Researcher: The target is a DUF2188 domain-containing protein from Bacillota, possibly just one domain of it: MPWTEKDYPDAMKNLEEKTRNKAIEIANSLLDDDYDEPRSIAIAITQAKEWASKIKIIQANGDHQHVVPHNGQWAILREGNERVSHVYDTKEEALKKAKEMGKNENVRVIVHKKDGKIQDNLIP

The starting minibinder has 72 residues: SQDEADKEELINFGKKLAKIMFGDYGKRQVGLIKYRVNNFMEDYKKKSPKEKKEAKQDRKDFLIDLFKHILQ

A model of the two together, with the target as the first chain:
């Protein structure tokens, strides 16, 4: 049974209403995607708190630059684009260029590892 | 193929989560989602059927982690 604004996990009771409603939405989505109930609730609370504190800043500051693995090489992908803009042999080269671009545009540089996890979130 | 179905499932999960987290702004994450899922699939396709079954419990976690870091 999906959670609702009137029937939500006890773990969410101390969240502000806006944050709790977002957590409910996230938790229900995770349950629909085969997450078990304890994990769905824990992830949802963490993500809703970050959302509540940061979403206006993210929406105001535009598209971040990402340094991503690219066919054995490294590339720069701007949020909003589906194609990479620059390809380099090494992460260090891609990172240098991404920092220059991010500084000029006042956006963050997010550095990915080959395994899909994030290495860094940098303000250049 | 099953790998293509798994890829689409991961992309759709990422899109749904981005919409929940970012609203209409989440559409701007679609390229990143597709790119990271494609990279994930390069190693995932090499896994045995047993390894893929075992991975099903947490193979979406990297997308959750991605959005956590975008918010920070």
């Amino acid at each position: 049974m999906p959670w609702t604004e009137k029937d939500y996990p006890d773990a969410m009771k101390n969240l502000e209403e806006k944050t709790r409603n977002k957590a409910i939405e996230i938790a229900n989505s995770l349950l629909d995607d085969d997450y078990d109930e304890p994990r769905s609730i824990a992830i949802a609370i963490t993500q809703a708190k970050e959302w509540a504190s940061k979403i206006k800043i993210i929406q105001a500051n535009g598209d971040h630059q990402h340094v991503v693995p690219h066919n054995g090489q490294w590339a720069i992908l701007r949020e909003g684009n589906e194609r990479v803009s620059h390809v380099y042999d090494t992460k260090e080269e891609a990172l240098k260029k991404a920092k220059e671009m991010g500084k000029n545009e006042n956006v963050r540089v997010i550095v990915h590892k080959k395994d899909g996890k994030i290495q860094d979130n940098l303000i250049p | 193929s099953q790998d293509e179905a798994d890829k689409e499932e991961l992309i759709n999960f990422g899109k749904k989560l981005a919409k929940i987290m970012f609203g209409d702004y989440g559409k701007r994450q679609v390229g990143l989602i597709k790119y990271r899922v494609n990279n994930f699939m390069e190693d995932y396709k090499k896994k045995s059927p047993k390894e893929k079954k075992e991975a099903k419990q947490d193979r979406k976690d990297f997308l959750i982690d991605l959005f956590k870091h975008i918010l920070q």

Where do they meet?

Modeller: Binder helix 1 lies against the target's helices around I26, L30 and D33. Helix 2 covers the target's strands and a loop, around H66, L77 and E79. Helix 3 reaches both regions, including target Y35, W51 and I118. All structures and binding effects here are computed, not measured.

Researcher: The first round is K68F. This lysine in binder helix 3 only grazes target Q47. What happens?

Modeller: Predicted binding is stronger, and this becomes the working design, the base for further substitutions. The ring rests against target Q47 and E50. That packing may outweigh the loss of binder I64's backbone hydrogen bond to target Q47.

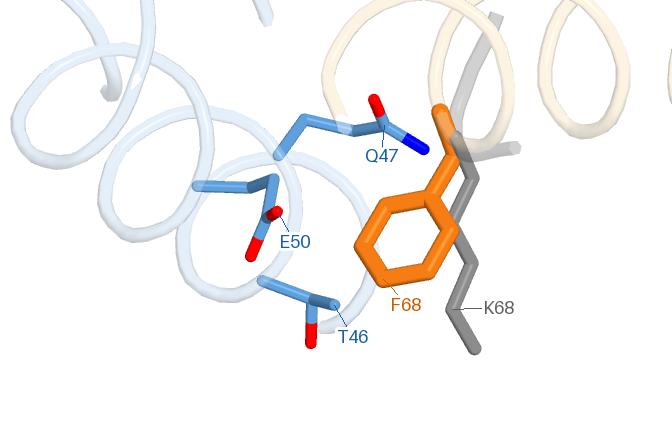
K68F, with the old side chain gray, the new one orange, and target T46, Q47 and E50 blue. In every panel, a dashed line is a polar contact in that particular model; the description keeps to bonds found in a majority of the models.

Researcher: What about F62S in helix 3, where phenylalanine just brushes target G116?

Modeller: It is a better predicted binder, so S62 stays. Serine hardly meets G116 either, and its own contacts don't explain the gain. The effect may be indirect: binder F13 and Q57 now reach target Y35, and binder R59 hydrogen-bonds to the backbone of target D115.

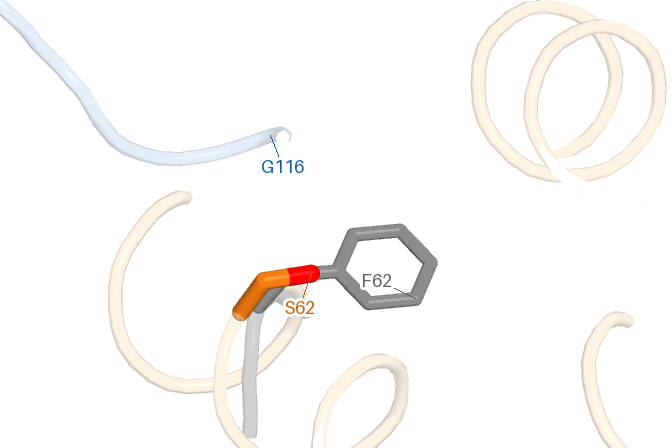
F62S beside target G116.

Researcher: Next, L17I with I70Y. L17 in helix 1 skims target I26, while I70 in helix 3 sits against target H66 and E79.

Modeller: Predicted binding is much weaker, and neither is kept. I17 only grazes target S29 and L30. Y70 meets target H64 and hydrogen-bonds to target E79, while binder L71 loses target W51. The larger ring may shift the helix end, but either substitution could be responsible.

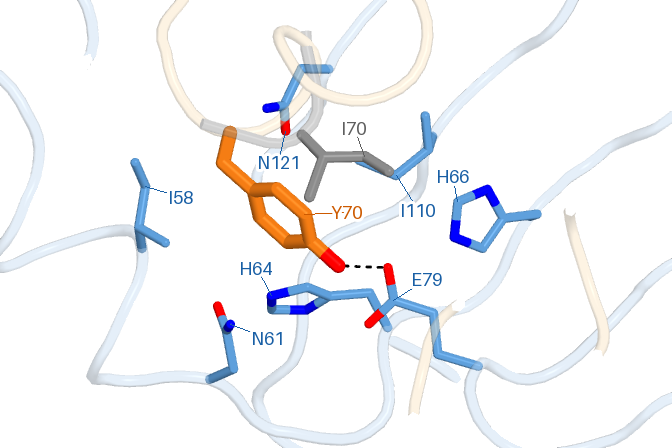
I70Y among target H64, H66 and E79.

Researcher: And L71V? This leucine ends helix 3, against target E50 and W51.

Modeller: That is predicted to be very damaging, so leucine remains. Valine touches target E50, K54 and I58 but misses W51. It is probably too short to fill this site, and its branching near the backbone suits helices less well.

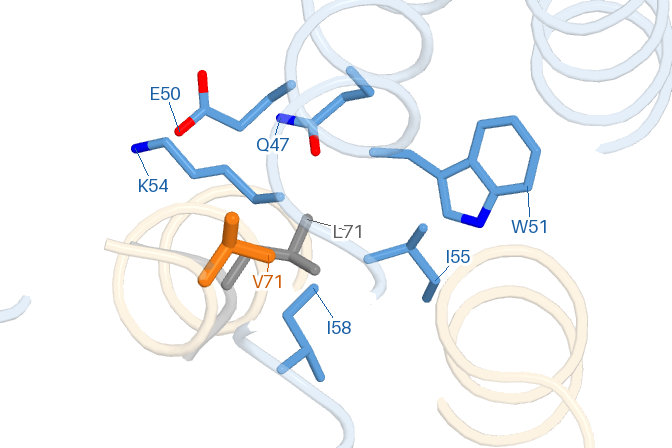
L71V with target E50, W51, K54 and I58.

Researcher: This round pairs R36N with L71W. R36 in helix 2 hydrogen-bonds to target H112 and the backbone of G116; L71 again starts against target E50 and W51.

Modeller: Predicted binding is improved, and both enter the working design. N36 keeps only the bond to target G116. W71 spreads across target E50, W51, K54, I55 and I58 and hydrogen-bonds to Q47. A broad ring with an NH donor plausibly suits this partly nonpolar patch, though the gain belongs to the pair.

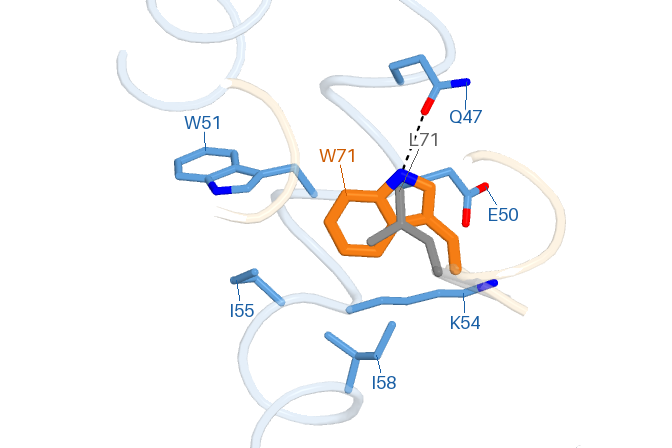
L71W with target Q47, E50, W51, K54, I55 and I58.

Researcher: What does K16L do? The helix 1 lysine forms a salt bridge with target D33.

Modeller: It gives a poorer predicted binder and is dropped. Leucine finds no lasting partner, and nearby binder F13 loses target L30, D33 and Y35. This spot seems to prefer a side chain capable of polar contact.

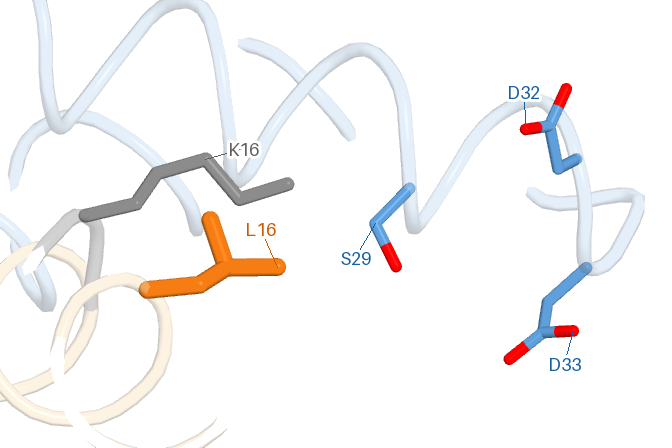
K16L near target S29, D32 and D33.

Researcher: Now Q57E with F68K, both in helix 3. Q57 lightly touches target Y35, and F68 lies against target T46 and E50.

Modeller: Predicted binding is essentially unchanged, and the working design stays as it is. E57 has no stable contact, while K68 leans on target Q47. Despite its earlier benefit, phenylalanine seems dispensable in this setting, although Q57E could mask a cost.

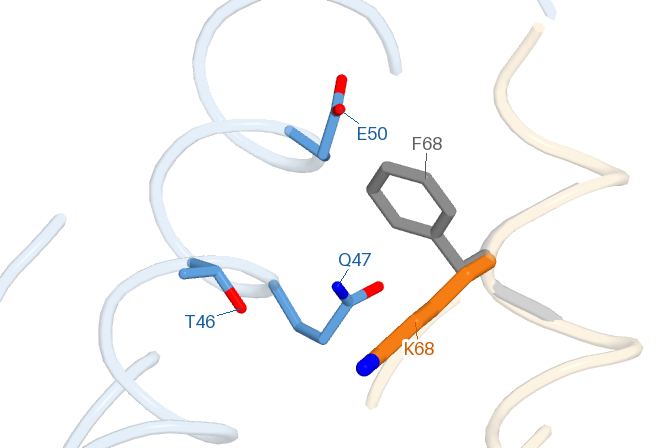
F68K beside target T46, Q47 and E50.

Researcher: How does F13H fare? This helix 1 ring nestles among target L30, D33 and Y35.

Modeller: The design is less likely to bind, by the model, so F13 stays. Histidine hydrogen-bonds to target D33 but gives up L30 and Y35. The polar bond apparently cannot replace that nonpolar packing.

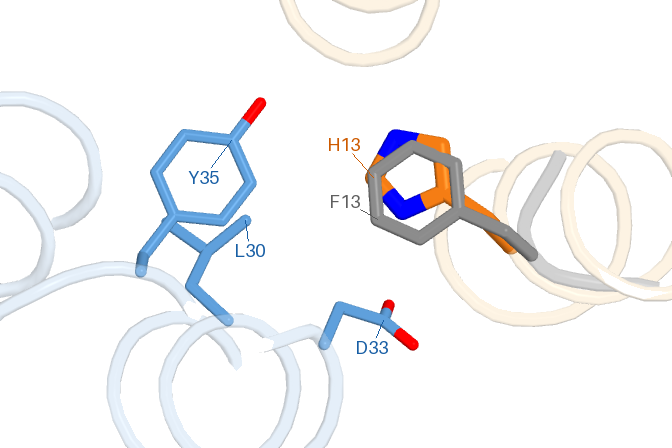
F13H with target L30, D33 and Y35.

Researcher: Take M21R with I70V. M21 in helix 1 contacts target I26 and Q47. I70 now touches target H64 and E79, with a backbone hydrogen bond to H64.

Modeller: Predicted binding is greatly reduced, and both are discarded. R21 lies against target W51 instead, and V70 merely brushes target E50. Both positions lose their partners, so this round cannot apportion the damage.

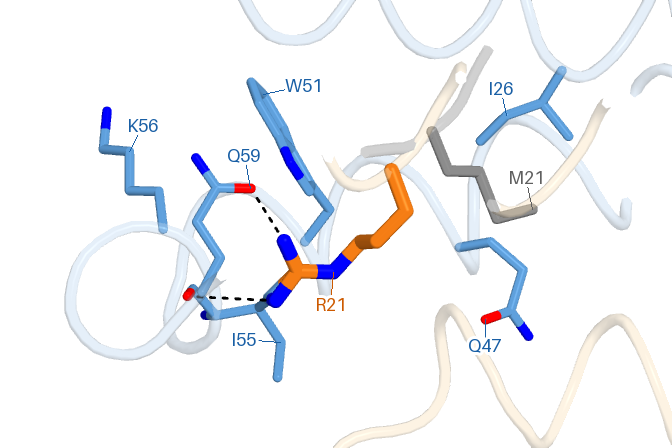
M21R with target I26, Q47, W51, I55, K56 and Q59.

Researcher: And M21R alone, starting from the same contacts with target I26 and Q47?

Modeller: This too is a far poorer predicted binder, so M21 is retained. Arginine again moves to target W51, while binder L17 loses target L30 and binder Y25 loses target I58 and E79. M21R is enough to do harm, probably because a long, charged side chain fits badly beside target I26.

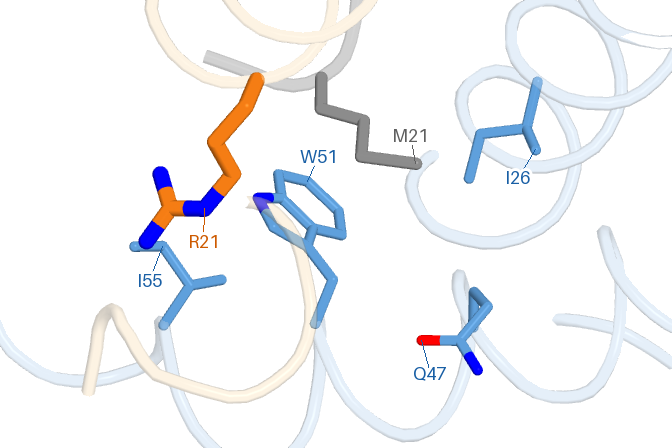
M21R with target I26, Q47, W51 and I55.

Researcher: What of K16D with M21F? K16 pairs with target D33, and M21 meets target I26 and Q47.

Modeller: Together they are predicted to be highly damaging, and neither carries forward. D16 puts a negative charge near target D33, while F21 keeps target Q47 but loses I26. Charge repulsion and a rigid ring's poor fit are both plausible causes, but they aren't separated here.

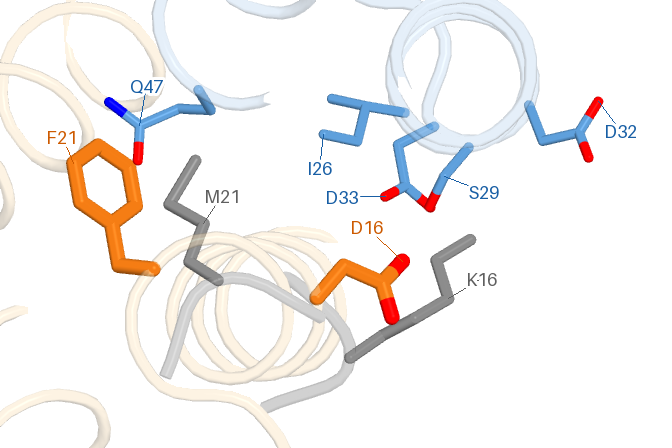
M21F and K16D with target I26, S29, D32, D33 and Q47.

Researcher: Next is W71N. Tryptophan hydrogen-bonds to target Q47 and covers the target patch from E50 to I58.

Modeller: Predicted binding is far weaker, so W71 stays. Asparagine touches only target E50, and helix 1 also loses contacts with target I26 and L30. Together with the valine result, this suggests the site needs a large, mostly nonpolar side chain.

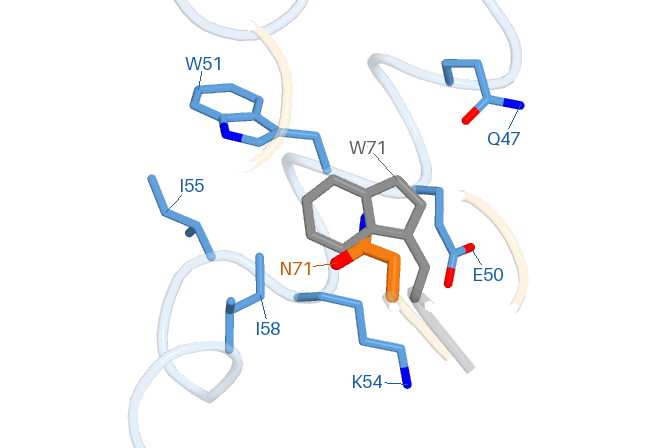
W71N with target Q47, E50, W51, K54, I55 and I58.

Researcher: How about F68W, where phenylalanine rests on target T46 and E50?

Modeller: It is predicted to be tolerated, with no clear gain, so the working design keeps F68. Tryptophan only skims target T46, Q47 and E50. Losing close contact at little cost suggests this position now contributes modestly.

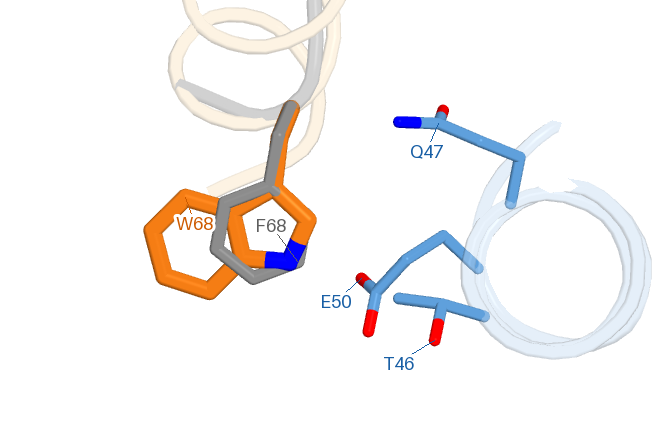
F68W beside target T46, Q47 and E50.

Researcher: And D61F? This helix 3 aspartate hydrogen-bonds to target Y35 through both backbone and side chain, and forms a salt bridge with target R39.

Modeller: By the model, that design is much less likely to bind, and it is set aside. Phenylalanine reaches target I43, but those polar bonds vanish, along with some helix 1 packing. Aspartate probably acts as an anchor that a nonpolar ring cannot replace.

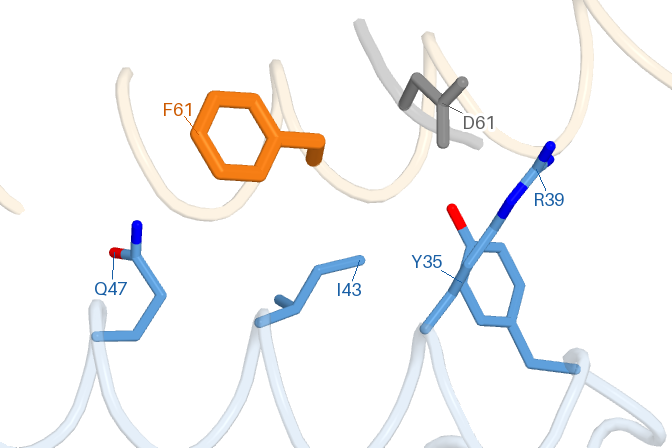
D61F with target Y35, R39, I43 and Q47.

Researcher: What happens with R59A in helix 3? The arginine hydrogen-bonds to the backbone of target D115.

Modeller: Predicted binding is about the same, and R59 remains. Alanine makes no persistent contact. Target K117 trades its salt bridge with binder D58 for a hydrogen bond with binder S62. The arginine's bond appears to be minor or compensated.

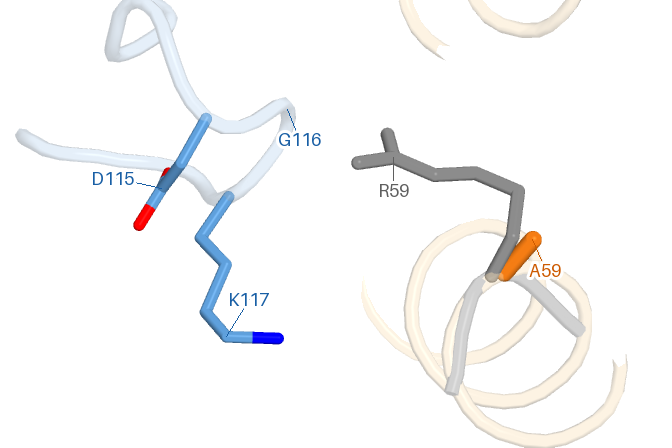
R59A near target D115, G116 and K117.

Researcher: Consider K16N, at the lysine that pairs with target D33.

Modeller: This leaves predicted binding effectively unchanged, so it isn't adopted. Asparagine hydrogen-bonds to target S29 instead. Set beside leucine's result, that suggests a neutral polar contact can stand in for the salt bridge.

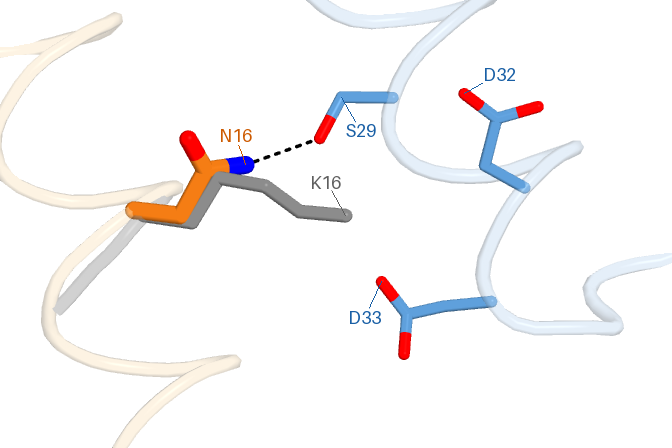
K16N near target S29, D32 and D33.

Researcher: What about F13L, at the ring touching target L30, D33 and Y35?

Modeller: Predicted binding is sharply reduced, and F13 is kept. Of those target residues, leucine holds only D33, and helix 2 loses contacts too. Being hydrophobic seems insufficient: as with histidine, the replacement probably lacks phenylalanine's broad nonpolar face.

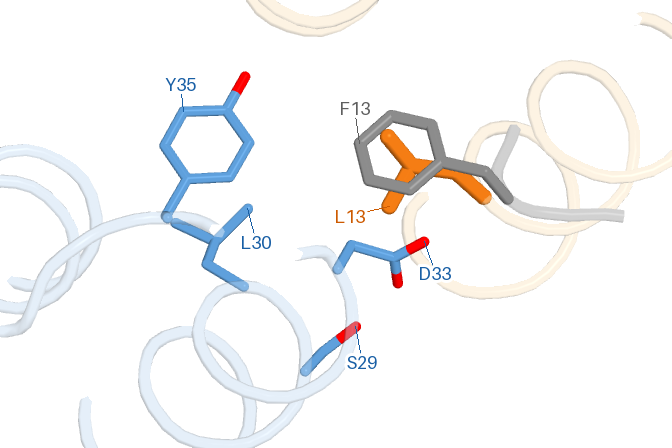
F13L with target S29, L30, D33 and Y35.

Researcher: Now L66F with I70V, both in helix 3. L66 touches target I118; I70 sits against target H64 and E79, its backbone bonded to H64.

Modeller: The pair makes a much poorer predicted binder and is not kept. F66 touches target H112 as well as I118. V70 shifts to target H66 and I118, with a backbone hydrogen bond to N121, while helix 1 loses packing against target I26 and L30. The new contacts may come at the expense of overall fit, though neither substitution is isolated.

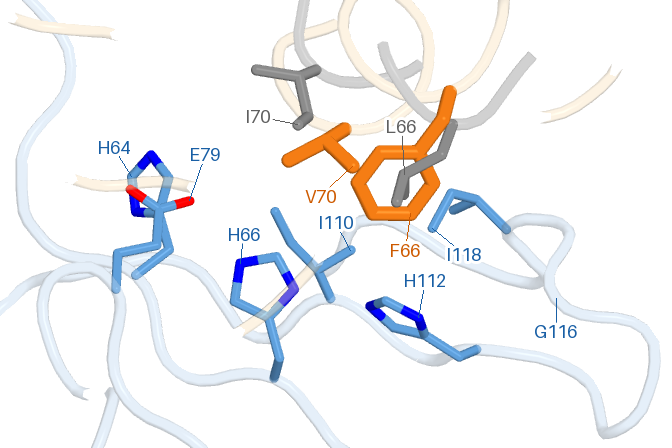
I70V and L66F with target H64, H66, E79, H112 and I118.

Researcher: Which design comes out best overall?

Modeller: The working design carrying R36N, F62S, K68F and L71W, whose predicted binding is far stronger than the start's and whose interface is modelled with confidence: SQDEADKEELINFGKKLAKIMFGDYGKRQVGLIKYNVNNFMEDYKKKSPKEKKEAKQDRKDSLIDLFFHIWQ

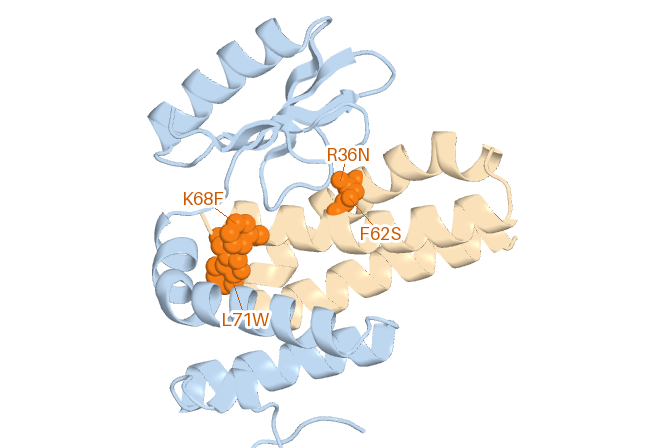
The final complex, with the target pale blue, the binder pale orange and side chains that differ from the start as orange spheres.

Researcher: So what does this target want from a binder?

Modeller: The predictions favor well-fitted packing on the target's helices, backed by a polar anchor. That means phenylalanine at binder position 13 against target L30 and Y35, flexible methionine at 21 against target I26, and tryptophan at 71 across the target's W51 patch. Aspartate at 61 supplies the anchor to target Y35 and R39.

Binder position 16 accepts lysine or asparagine, and 59 and 68 look permissive. Serine is preferred to phenylalanine at 62. Keeping isoleucine at 70 is prudent, though it only changes alongside other substitutions. Binder Y25, R28, L32 and Y35 contact the target's strands and loops, but their preferences are untested.

The predictions argue against histidine or leucine at 13, leucine at 16, arginine at 21, phenylalanine at 61 and small side chains at 71. Less certainly, they also disfavor a negative charge at 16, next to target D33.